The target was a 6-phosphogluconate dehydrogenase NADP-binding domain-containing protein from Fusarium.

Target sequence: MVQEGDVGEKLFVECSTISPELVDKIAKLMIDRGAEFVSSPVFGPPQMANSGKLIFATAGAKSSIERIRPYIKDVMGRDEISFEDEPHRSASRFKLIGNAFALNAITQLSESLTLAEKSAINPAMVKRFADIMYGGIYSVYSGRMISGEYWTRSEPYASHIAMKDIKHLLGLGQEANMELKNAQIGLVYLKMAMEKSSGDQADINAIYSAVRKARTSS

Starting nanobody, numbered sequentially along the chain: QVQLVESGGGLVQAGGSLRLSCAASGRTSSILIMGWFRQAPGKERESVAAIIVKKDRPHYADSVKGRFTISRDNSKNTVYLQMNSLKPEDTAVYYCAAFVKVDPFHYRLTLYWGQGTQVTVSS

In silico complex, binder last:
Amino acid sequence: MVQEGDVGEKLFVECSTISPELVDKIAKLMIDRGAEFVSSPVFGPPQMANSGKLIFATAGAKSSIERIRPYIKDVMGRDEISFEDEPHRSASRFKLIGNAFALNAITQLSESLTLAEKSAINPAMVKRFADIMYGGIYSVYSGRMISGEYWTRSEPYASHIAMKDIKHLLGLGQEANMELKNAQIGLVYLKMAMEKSSGDQADINAIYSAVRKARTSS
Amino acid sequence: QVQLVESGGGLVQAGGSLRLSCAASGRTSSILIMGWFRQAPGKERESVAAIIVKKDRPHYADSVKGRFTISRDNSKNTVYLQMNSLKPEDTAVYYCAAFVKVDPFHYRLTLYWGQGTQVTVSS
């Protein structure tokens, strides 16, 4: 008689960003061996876990999600977007869609600040508007752009990692037969930023440097 | 692997106090969160208190705030639940639990449980 190893009776939570297909394969392997499995990608940088500010997207069996909810939502995070009793891929797909929001905000802010600068509008006024109207990531990202800290951050969302995440997003678009034009534009700028010395290690907000240097013929 | 062993349960009169202990062994350096759950007869298992190990930051269920205190030994292998002003509705099996990082790709966690310890609060 062969027994499953120590995987049985354990509950695993996958918080990393991986493809929807891979998470389904991992979930099947774990569940077939008697384990519980929850897909739970997160929104927010690691330091937000320490302050309880992460947002968790969860997918899997409702009973499994309920078992971990007090530790993820009420301790590490401020909220949860739950896909109870849905395929594990649902949370991974949602994470990619949510990442598109962040990429688009970075691209939008990069162009808005650049346009302001080139139109004799103080970029600090654009940041003030973003702070008043939106807050959140618009405040954080515009601050990083104006300060230039995207080159020097000790814990960046490194551009080479962001590149892999954007490729997963574009892959989801291909599966849906939908062209993600905004994401494609963001990818172009990201590639330009990565061509600079040490640019692949810079925070994804280095897209701002690429937009500022982009030239148009007319 | 992580193993969790609870102790300190027992019978106590309403208004009394108990202190539960949970000793962790094995790969304890990978523990991110430790906490206590409880399950009363005929009820679902519910969270009581949790602590983020590296920051010593506690969280409590509303039903126990002000009465229960979660703390950790500086050795980082033992977590305590000080239960004061106990009520009959606190009667349950109390389980220690730990979220442990188990994957080299980062951010894959697993939840380990202890065997449970009975707390009975008589009127």

All structures and binding outcomes described here were computed, not measured.

## Round 1: Positions 57, 109 and 111

Replacing binder Arg57 with Ser, Leu109 with Asn and Leu111 with Arg produced far weaker predicted binding than the starting design, the first reference. Arg57 in CDR2 had hydrogen-bonded to the backbone of target Asn50 and Val75. In CDR3, Leu109 and Leu111 had paired their backbones with target Val13 and Leu11 while resting against Cys15 and Tyr71. The variant could not be placed reliably, so blame could not be apportioned.

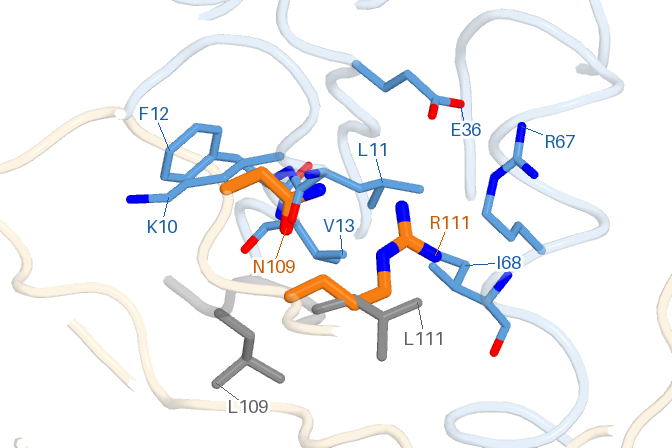
Leu109 to Asn and Leu111 to Arg, laid onto the earlier pose near target Leu11, Val13 and Arg67, with old side chains gray, new ones orange and target residues blue. Only one of the repeated predictions is pictured each time, with dashes for its possible hydrogen bonds; the text goes by what most predictions agree on, which may be fewer bonds.

## Round 2: Position 110

Changing binder Thr110 to Met was expected to make binding no different. Thr110 had touched target Phe12, and the longer Met also reached Lys10. Binder Tyr107 gained a hydrogen bond to target Ser16, but binder Tyr112 lost Lys10. The changes may have cancelled, and the reference stood.

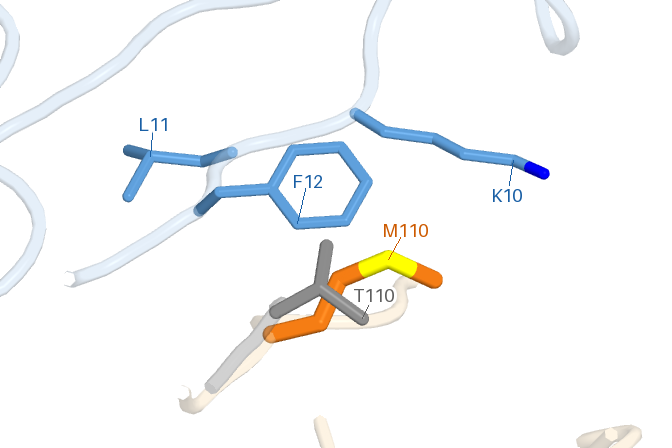
Thr110 to Met beside target Lys10, Leu11 and Phe12.

## Round 3: Positions 55, 57 and 110

Binder Lys55 to Ser, Arg57 to Leu and Thr110 to Asp seemed, in the prediction, to hurt binding badly, and were dropped. No trustworthy pose emerged. Lys55 had lain against target Asn50, Leu could not reproduce the side-chain hydrogen bonds of Arg57, and Asp put a charge where Thr110 had met target Phe12. Any of these could have contributed.

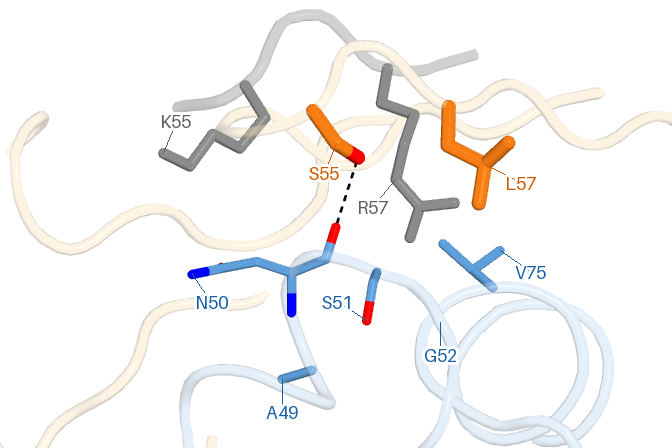
Arg57 to Leu and Lys55 to Ser near target Asn50, Ser51 and Val75.

## Round 4: Positions 99, 102 and 112

What binder Phe99 to Tyr, Val102 to Thr and Tyr112 to His produced was far weaker modelled binding. In the reference, Phe99 sat among target Ile68, Tyr71 and Met76, Tyr112 touched target Lys10, and Val102 had no consistent partner. The variant's position was too uncertain to reveal new contacts, and it was discarded.

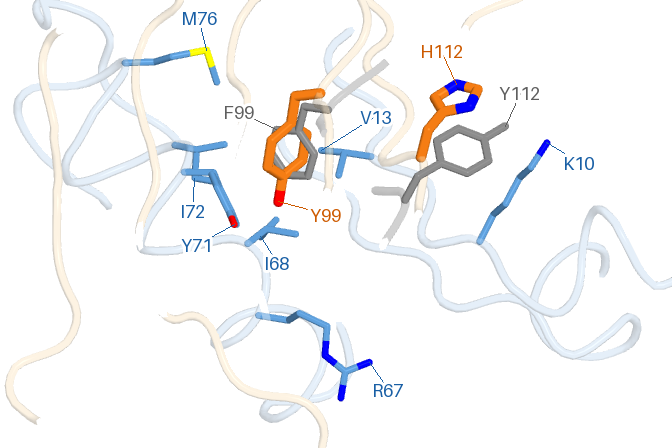
Phe99 to Tyr and Tyr112 to His with target Lys10, Ile68, Tyr71 and Met76.

## Round 5: Position 99

Making binder Phe99 to Tyr alone was predicted to leave binding far weaker. Again there was no dependable pose. Tyr differs from Phe by one hydroxyl, which the hydrophobic patch around target Ile68, Tyr71 and Met76 probably could neither fit nor hydrogen-bond. This rejected replacement was enough to account for the previous round.

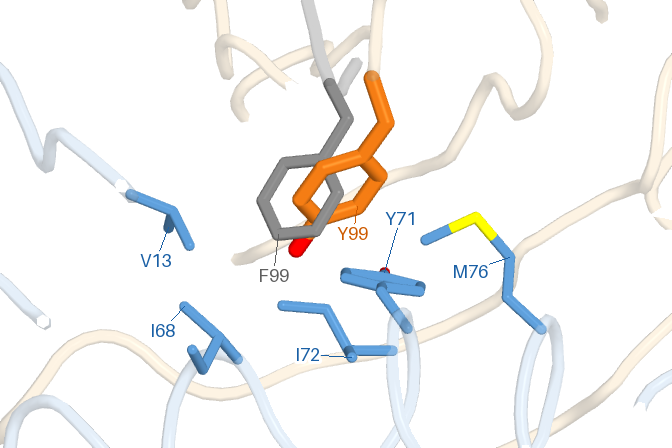
Phe99 to Tyr among target Ile68, Tyr71, Ile72 and Met76.

## Round 6: Positions 108, 110 and 112

Binder Arg108 to Ala, Thr110 to Ser and Tyr112 to His appeared to harm predicted binding, so the reference stayed. Ala could not keep the salt bridge from Arg108 to target Glu14, while Ser and His offered less surface to target Phe12 and Lys10. With the variant's placement unresolved, these remained only plausible causes.

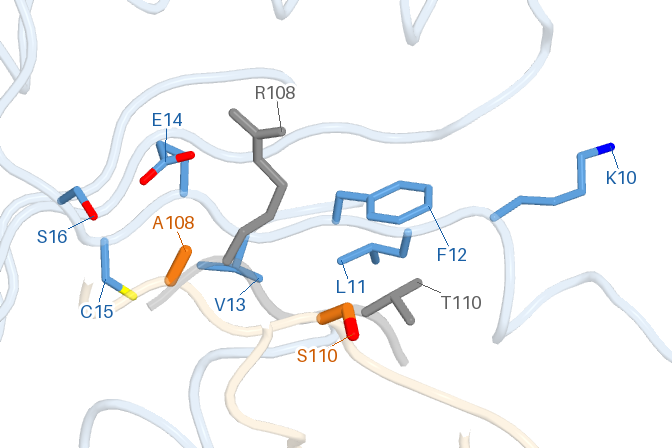
Arg108 to Ala and Thr110 to Ser along target Phe12, Val13 and Glu14.

## Round 7: Positions 35, 99 and 107

The result of binder Gly35 to Asn, Phe99 to Tyr and Tyr107 to Gln was far weaker computed binding, and none was kept. Gly35 in CDR1 had grazed target Tyr71, and Tyr107 had met target Cys15 through both backbone and side chain. No reliable complex was found. Since Tyr99 had been so damaging alone, little could be learned about its companions.

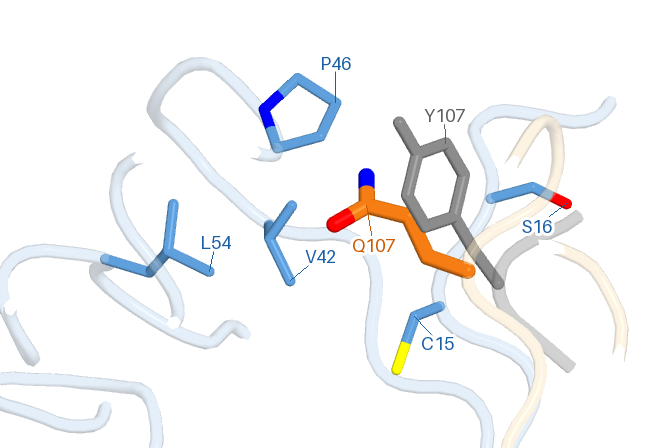
Tyr107 to Gln near target Cys15, Ser16, Val42 and Leu54.

## Round 8: Positions 33, 107 and 110

Introducing binder Ile33 to Ala, Tyr107 to Phe and Thr110 to Val was expected to make binding tighter, and this design became the reference. Phe107 kept the contacts with target Cys15, added backbone hydrogen bonding with Ser16, and reached Val42 and Leu54. Shedding the hydroxyl may have let the ring settle among those hydrophobic side chains.

Val110, a nonpolar counterpart of Thr, touched target Lys10 as well as Phe12. Ala33 in CDR1 kept target Tyr71 but gave up Val75 and Met76. Binder framework residues Phe37, Glu44 and Arg45 also engaged target Arg67, while a few contacts elsewhere lapsed. No single replacement could be credited.

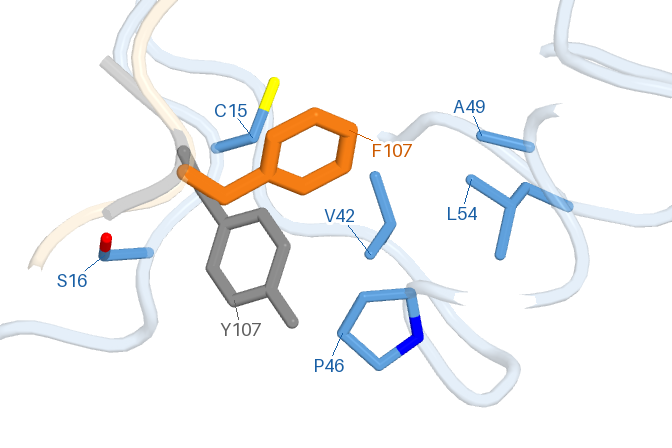
Tyr107 to Phe with target Cys15, Ser16, Val42 and Leu54.

## Round 9: Positions 33, 108 and 111

Binder Ala33 to Ile, Arg108 to Phe and Leu111 to Tyr seemed not to matter overall for predicted binding, and were not adopted. Ile33 regained target Val75 and Met76. Phe108 traded the salt bridge for contact with target Phe12, Val13 and Glu14, and Tyr111 spread onto target Leu11, Arg67 and Ile68. However, binder Phe37 lost target Arg67 and Tyr71, and binder Glu44 lost its salt bridge, perhaps offsetting those gains.

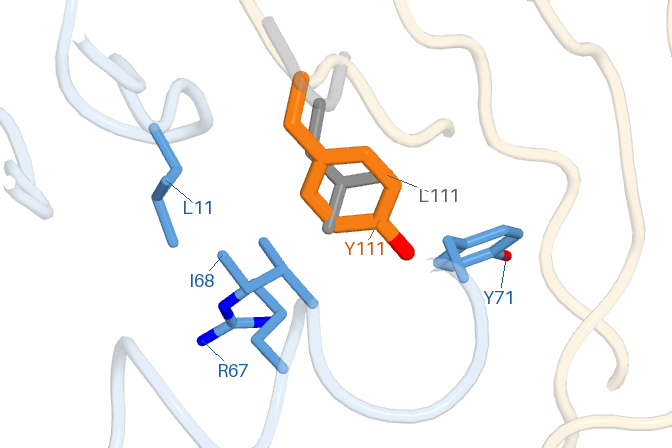
Leu111 to Tyr beside target Leu11, Arg67, Ile68 and Tyr71.

## Round 10: Positions 32, 108 and 111

What binder Leu32 to Met, Arg108 to Tyr and Leu111 to Asp gave was weaker modelled binding, leaving the reference unchanged. Met32 was as peripheral as Leu had been, and Tyr108 exchanged the salt bridge to target Glu14 for a hydrogen bond. Asp111 formed a salt bridge with target Arg67 but let go of Tyr71, while binder Phe37, Glu44 and Arg45 lost their contacts with Arg67. The new charge pair apparently did not repay these losses.

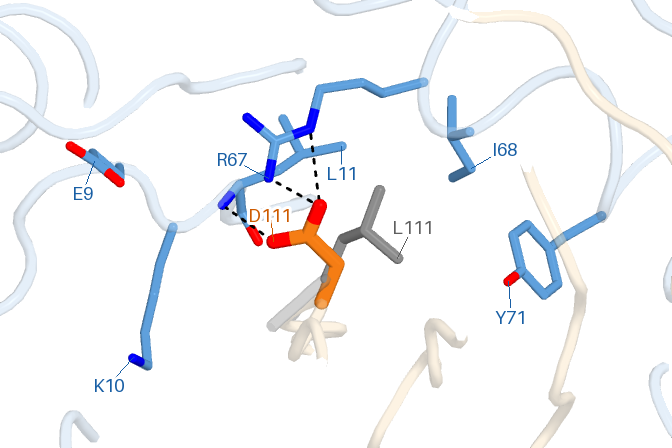
Leu111 to Asp near target Leu11, Arg67 and Tyr71.

## Round 11: Positions 58, 99 and 102

Adding binder Pro58 to Thr, Phe99 to Leu and Val102 to Ile was predicted to tighten binding, and all three were carried forward. Position 58 in CDR2 stayed clear of the target, and Ile102 only brushed target Phe12. Phe99 had touched target Val13, Tyr71, Ile72 and Met76, of which Leu kept Tyr71.

Meanwhile binder Arg108, Leu109 and Leu111 gained contacts with target Glu14, Val13 and Ile68, respectively. A smaller nonpolar residue at 99 may have let CDR3 sit closer, which would fit the poor showing of Tyr, but Leu was not tested alone.

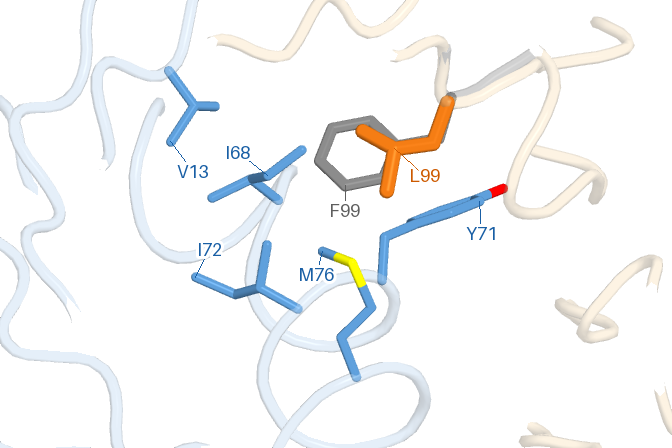
Phe99 to Leu with target Val13, Tyr71, Ile72 and Met76.

## Round 12: Position 34

Binder Met34 to Thr seemed to help predicted binding and gave the next reference. Both side chains had only marginal contact with target Tyr71, so the effect was probably indirect. Neighboring Gly35 gained a hydrogen bond from its backbone to Tyr71, and binder Phe37 and Ser47 met target Pro70, although Glu44 and Arg45 released target Arg67. Position 34 usually faces a nanobody's core, where a smaller residue could have shifted the strand.

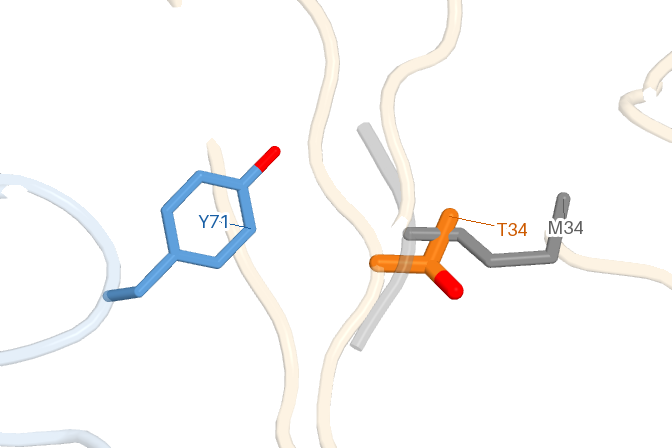
Met34 to Thr near target Tyr71.

## Round 13: Position 104

Binder Pro104 to Ala left computed binding essentially unaltered and was not kept. Neither residue made lasting contact with the target, and the only new feature was binder Arg45 approaching the like-charged target Arg67. This part of CDR3 apparently did not need the rigidity of proline.

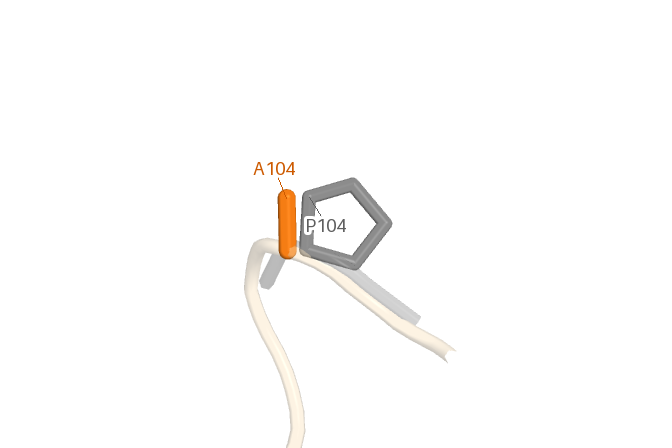
Pro104 to Ala, with no target residue close enough to be drawn.

## Round 14: Positions 35, 110 and 111

Putting binder Gly35 to Ser, Val110 to Ile and Leu111 to Thr together was expected to make binding far weaker, and the reference held. Ser35 still hydrogen-bonded to target Tyr71, but Ile110 lost target Phe12, and Thr111 lost Tyr71 despite keeping its backbone pairing with target Leu11. Binder Ala50 also parted from target Pro70 and Tyr71. The hydrophobic fit seemed to have loosened in several places at once.

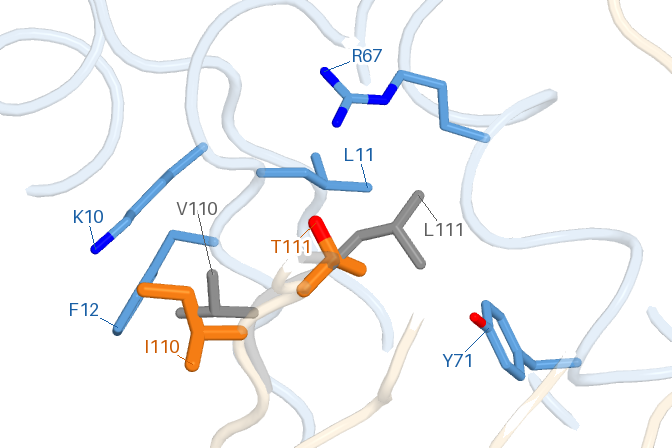
Leu111 to Thr and Val110 to Ile with target Lys10, Leu11, Phe12 and Tyr71.

## Round 15: Position 105

Binder Phe105 to Ala appeared to have no bearing on predicted binding, so the reference remained. Neither side chain engaged the target persistently, which probably explained why a whole aromatic ring could go unmissed.

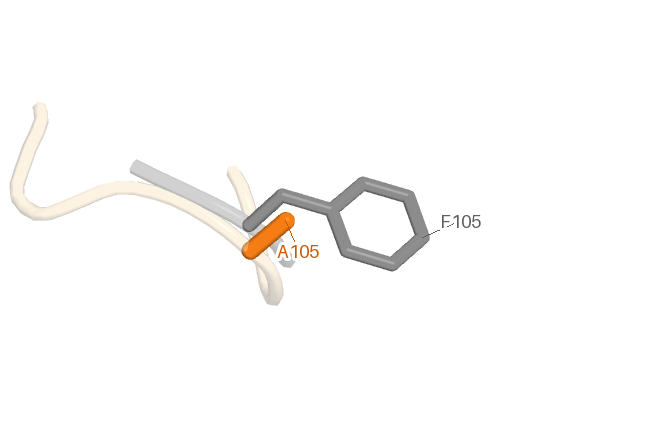
Phe105 to Ala, with no target residue near enough to show.

## Round 16: Position 111

What binder Leu111 to Tyr produced on its own was weaker modelled binding, and Leu stayed. Tyr kept the backbone pairing and touched target Leu11, Arg67, Ile68 and Tyr71. Yet binder Phe37 lost target Arg67, Pro70 and Tyr71, and binder Arg45 came close to the like-charged Arg67. The larger ring probably displaced the framework, a cost that the other replacements may have masked in round 9.

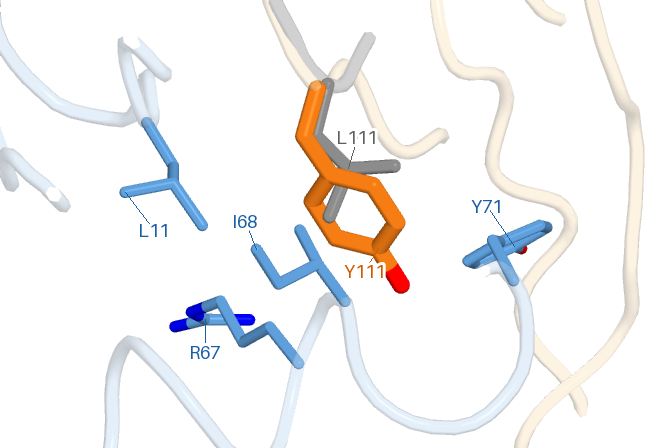
Leu111 to Tyr against target Leu11, Arg67, Ile68 and Tyr71.

## Round 17: Positions 57, 97 and 107

Introducing binder Arg57 to Tyr, Ala97 to Gly and Phe107 to Met was predicted to weaken binding greatly, and the variant was set aside. Tyr57 touched target Asp74, whereas Arg had lain along Ser51 and Gly52. Gly97 lost the hydrogen bond that the Ala backbone had made to target Tyr71. Met107 kept target Cys15 but lost Ser16, Val42, Pro46 and Leu54. Three sites had suffered together, so their shares were unknown.

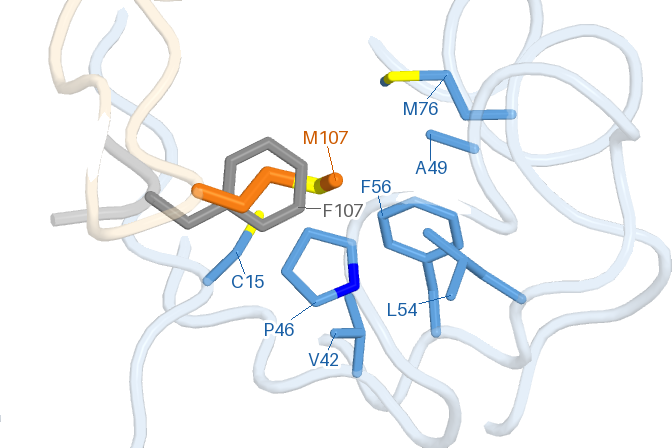
Phe107 to Met near target Cys15, Val42, Pro46 and Leu54.

## What the target wanted

The best design was the reference from round 12, with far tighter predicted binding than the start and a confidently modelled interface. It carried Ile33 to Ala, Met34 to Thr, Pro58 to Thr, Phe99 to Leu, Val102 to Ile, Tyr107 to Phe and Thr110 to Val.

Final sequence: QVQLVESGGGLVQAGGSLRLSCAASGRTSSILATGWFRQAPGKERESVAAIIVKKDRTHYADSVKGRFTISRDNSKNTVYLQMNSLKPEDTAVYYCAALVKIDPFHFRLVLYWGQGTQVTVSS

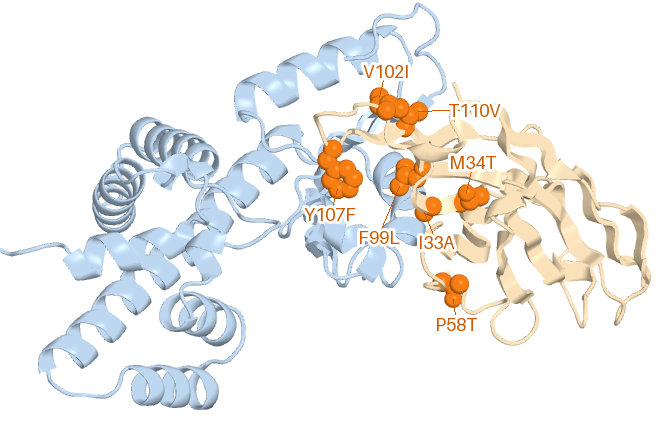
The whole final complex, with the target pale blue, the binder pale orange and side chains that differ from the start as orange spheres.

The predictions favored a CDR3 that ran alongside the target strand, pairing the backbones of binder residues 107, 109 and 111 with target Cys15 and Ser16, Val13 and Leu11, respectively. Its preferred side chains were mostly nonpolar: Phe107 against target Val42, Pro46 and Leu54, Leu109 against Val13 and Cys15, and Val110 against Lys10 and Phe12. Binder Arg108 supplied a salt bridge to target Glu14, though it was never shown to be essential.

The other focus was target Tyr71. The models favored surrounding it with compact nonpolar residues at binder positions 33, 50, 99 and 111, leaving room for framework Phe37 and for hydrogen bonds from the backbones of Gly35 and Ala97. Thr at binder position 34 appeared to help indirectly, while positions 104 and 105 tolerated Ala.

The clearest things to avoid were Tyr at binder positions 99 and 111, each predicted to weaken binding alone. Variants with charged or small polar residues at 110 or 111, no aromatic ring at 107, or any replacement of Gly35 or Arg57 also fared poorly in the predictions, though always alongside other changes.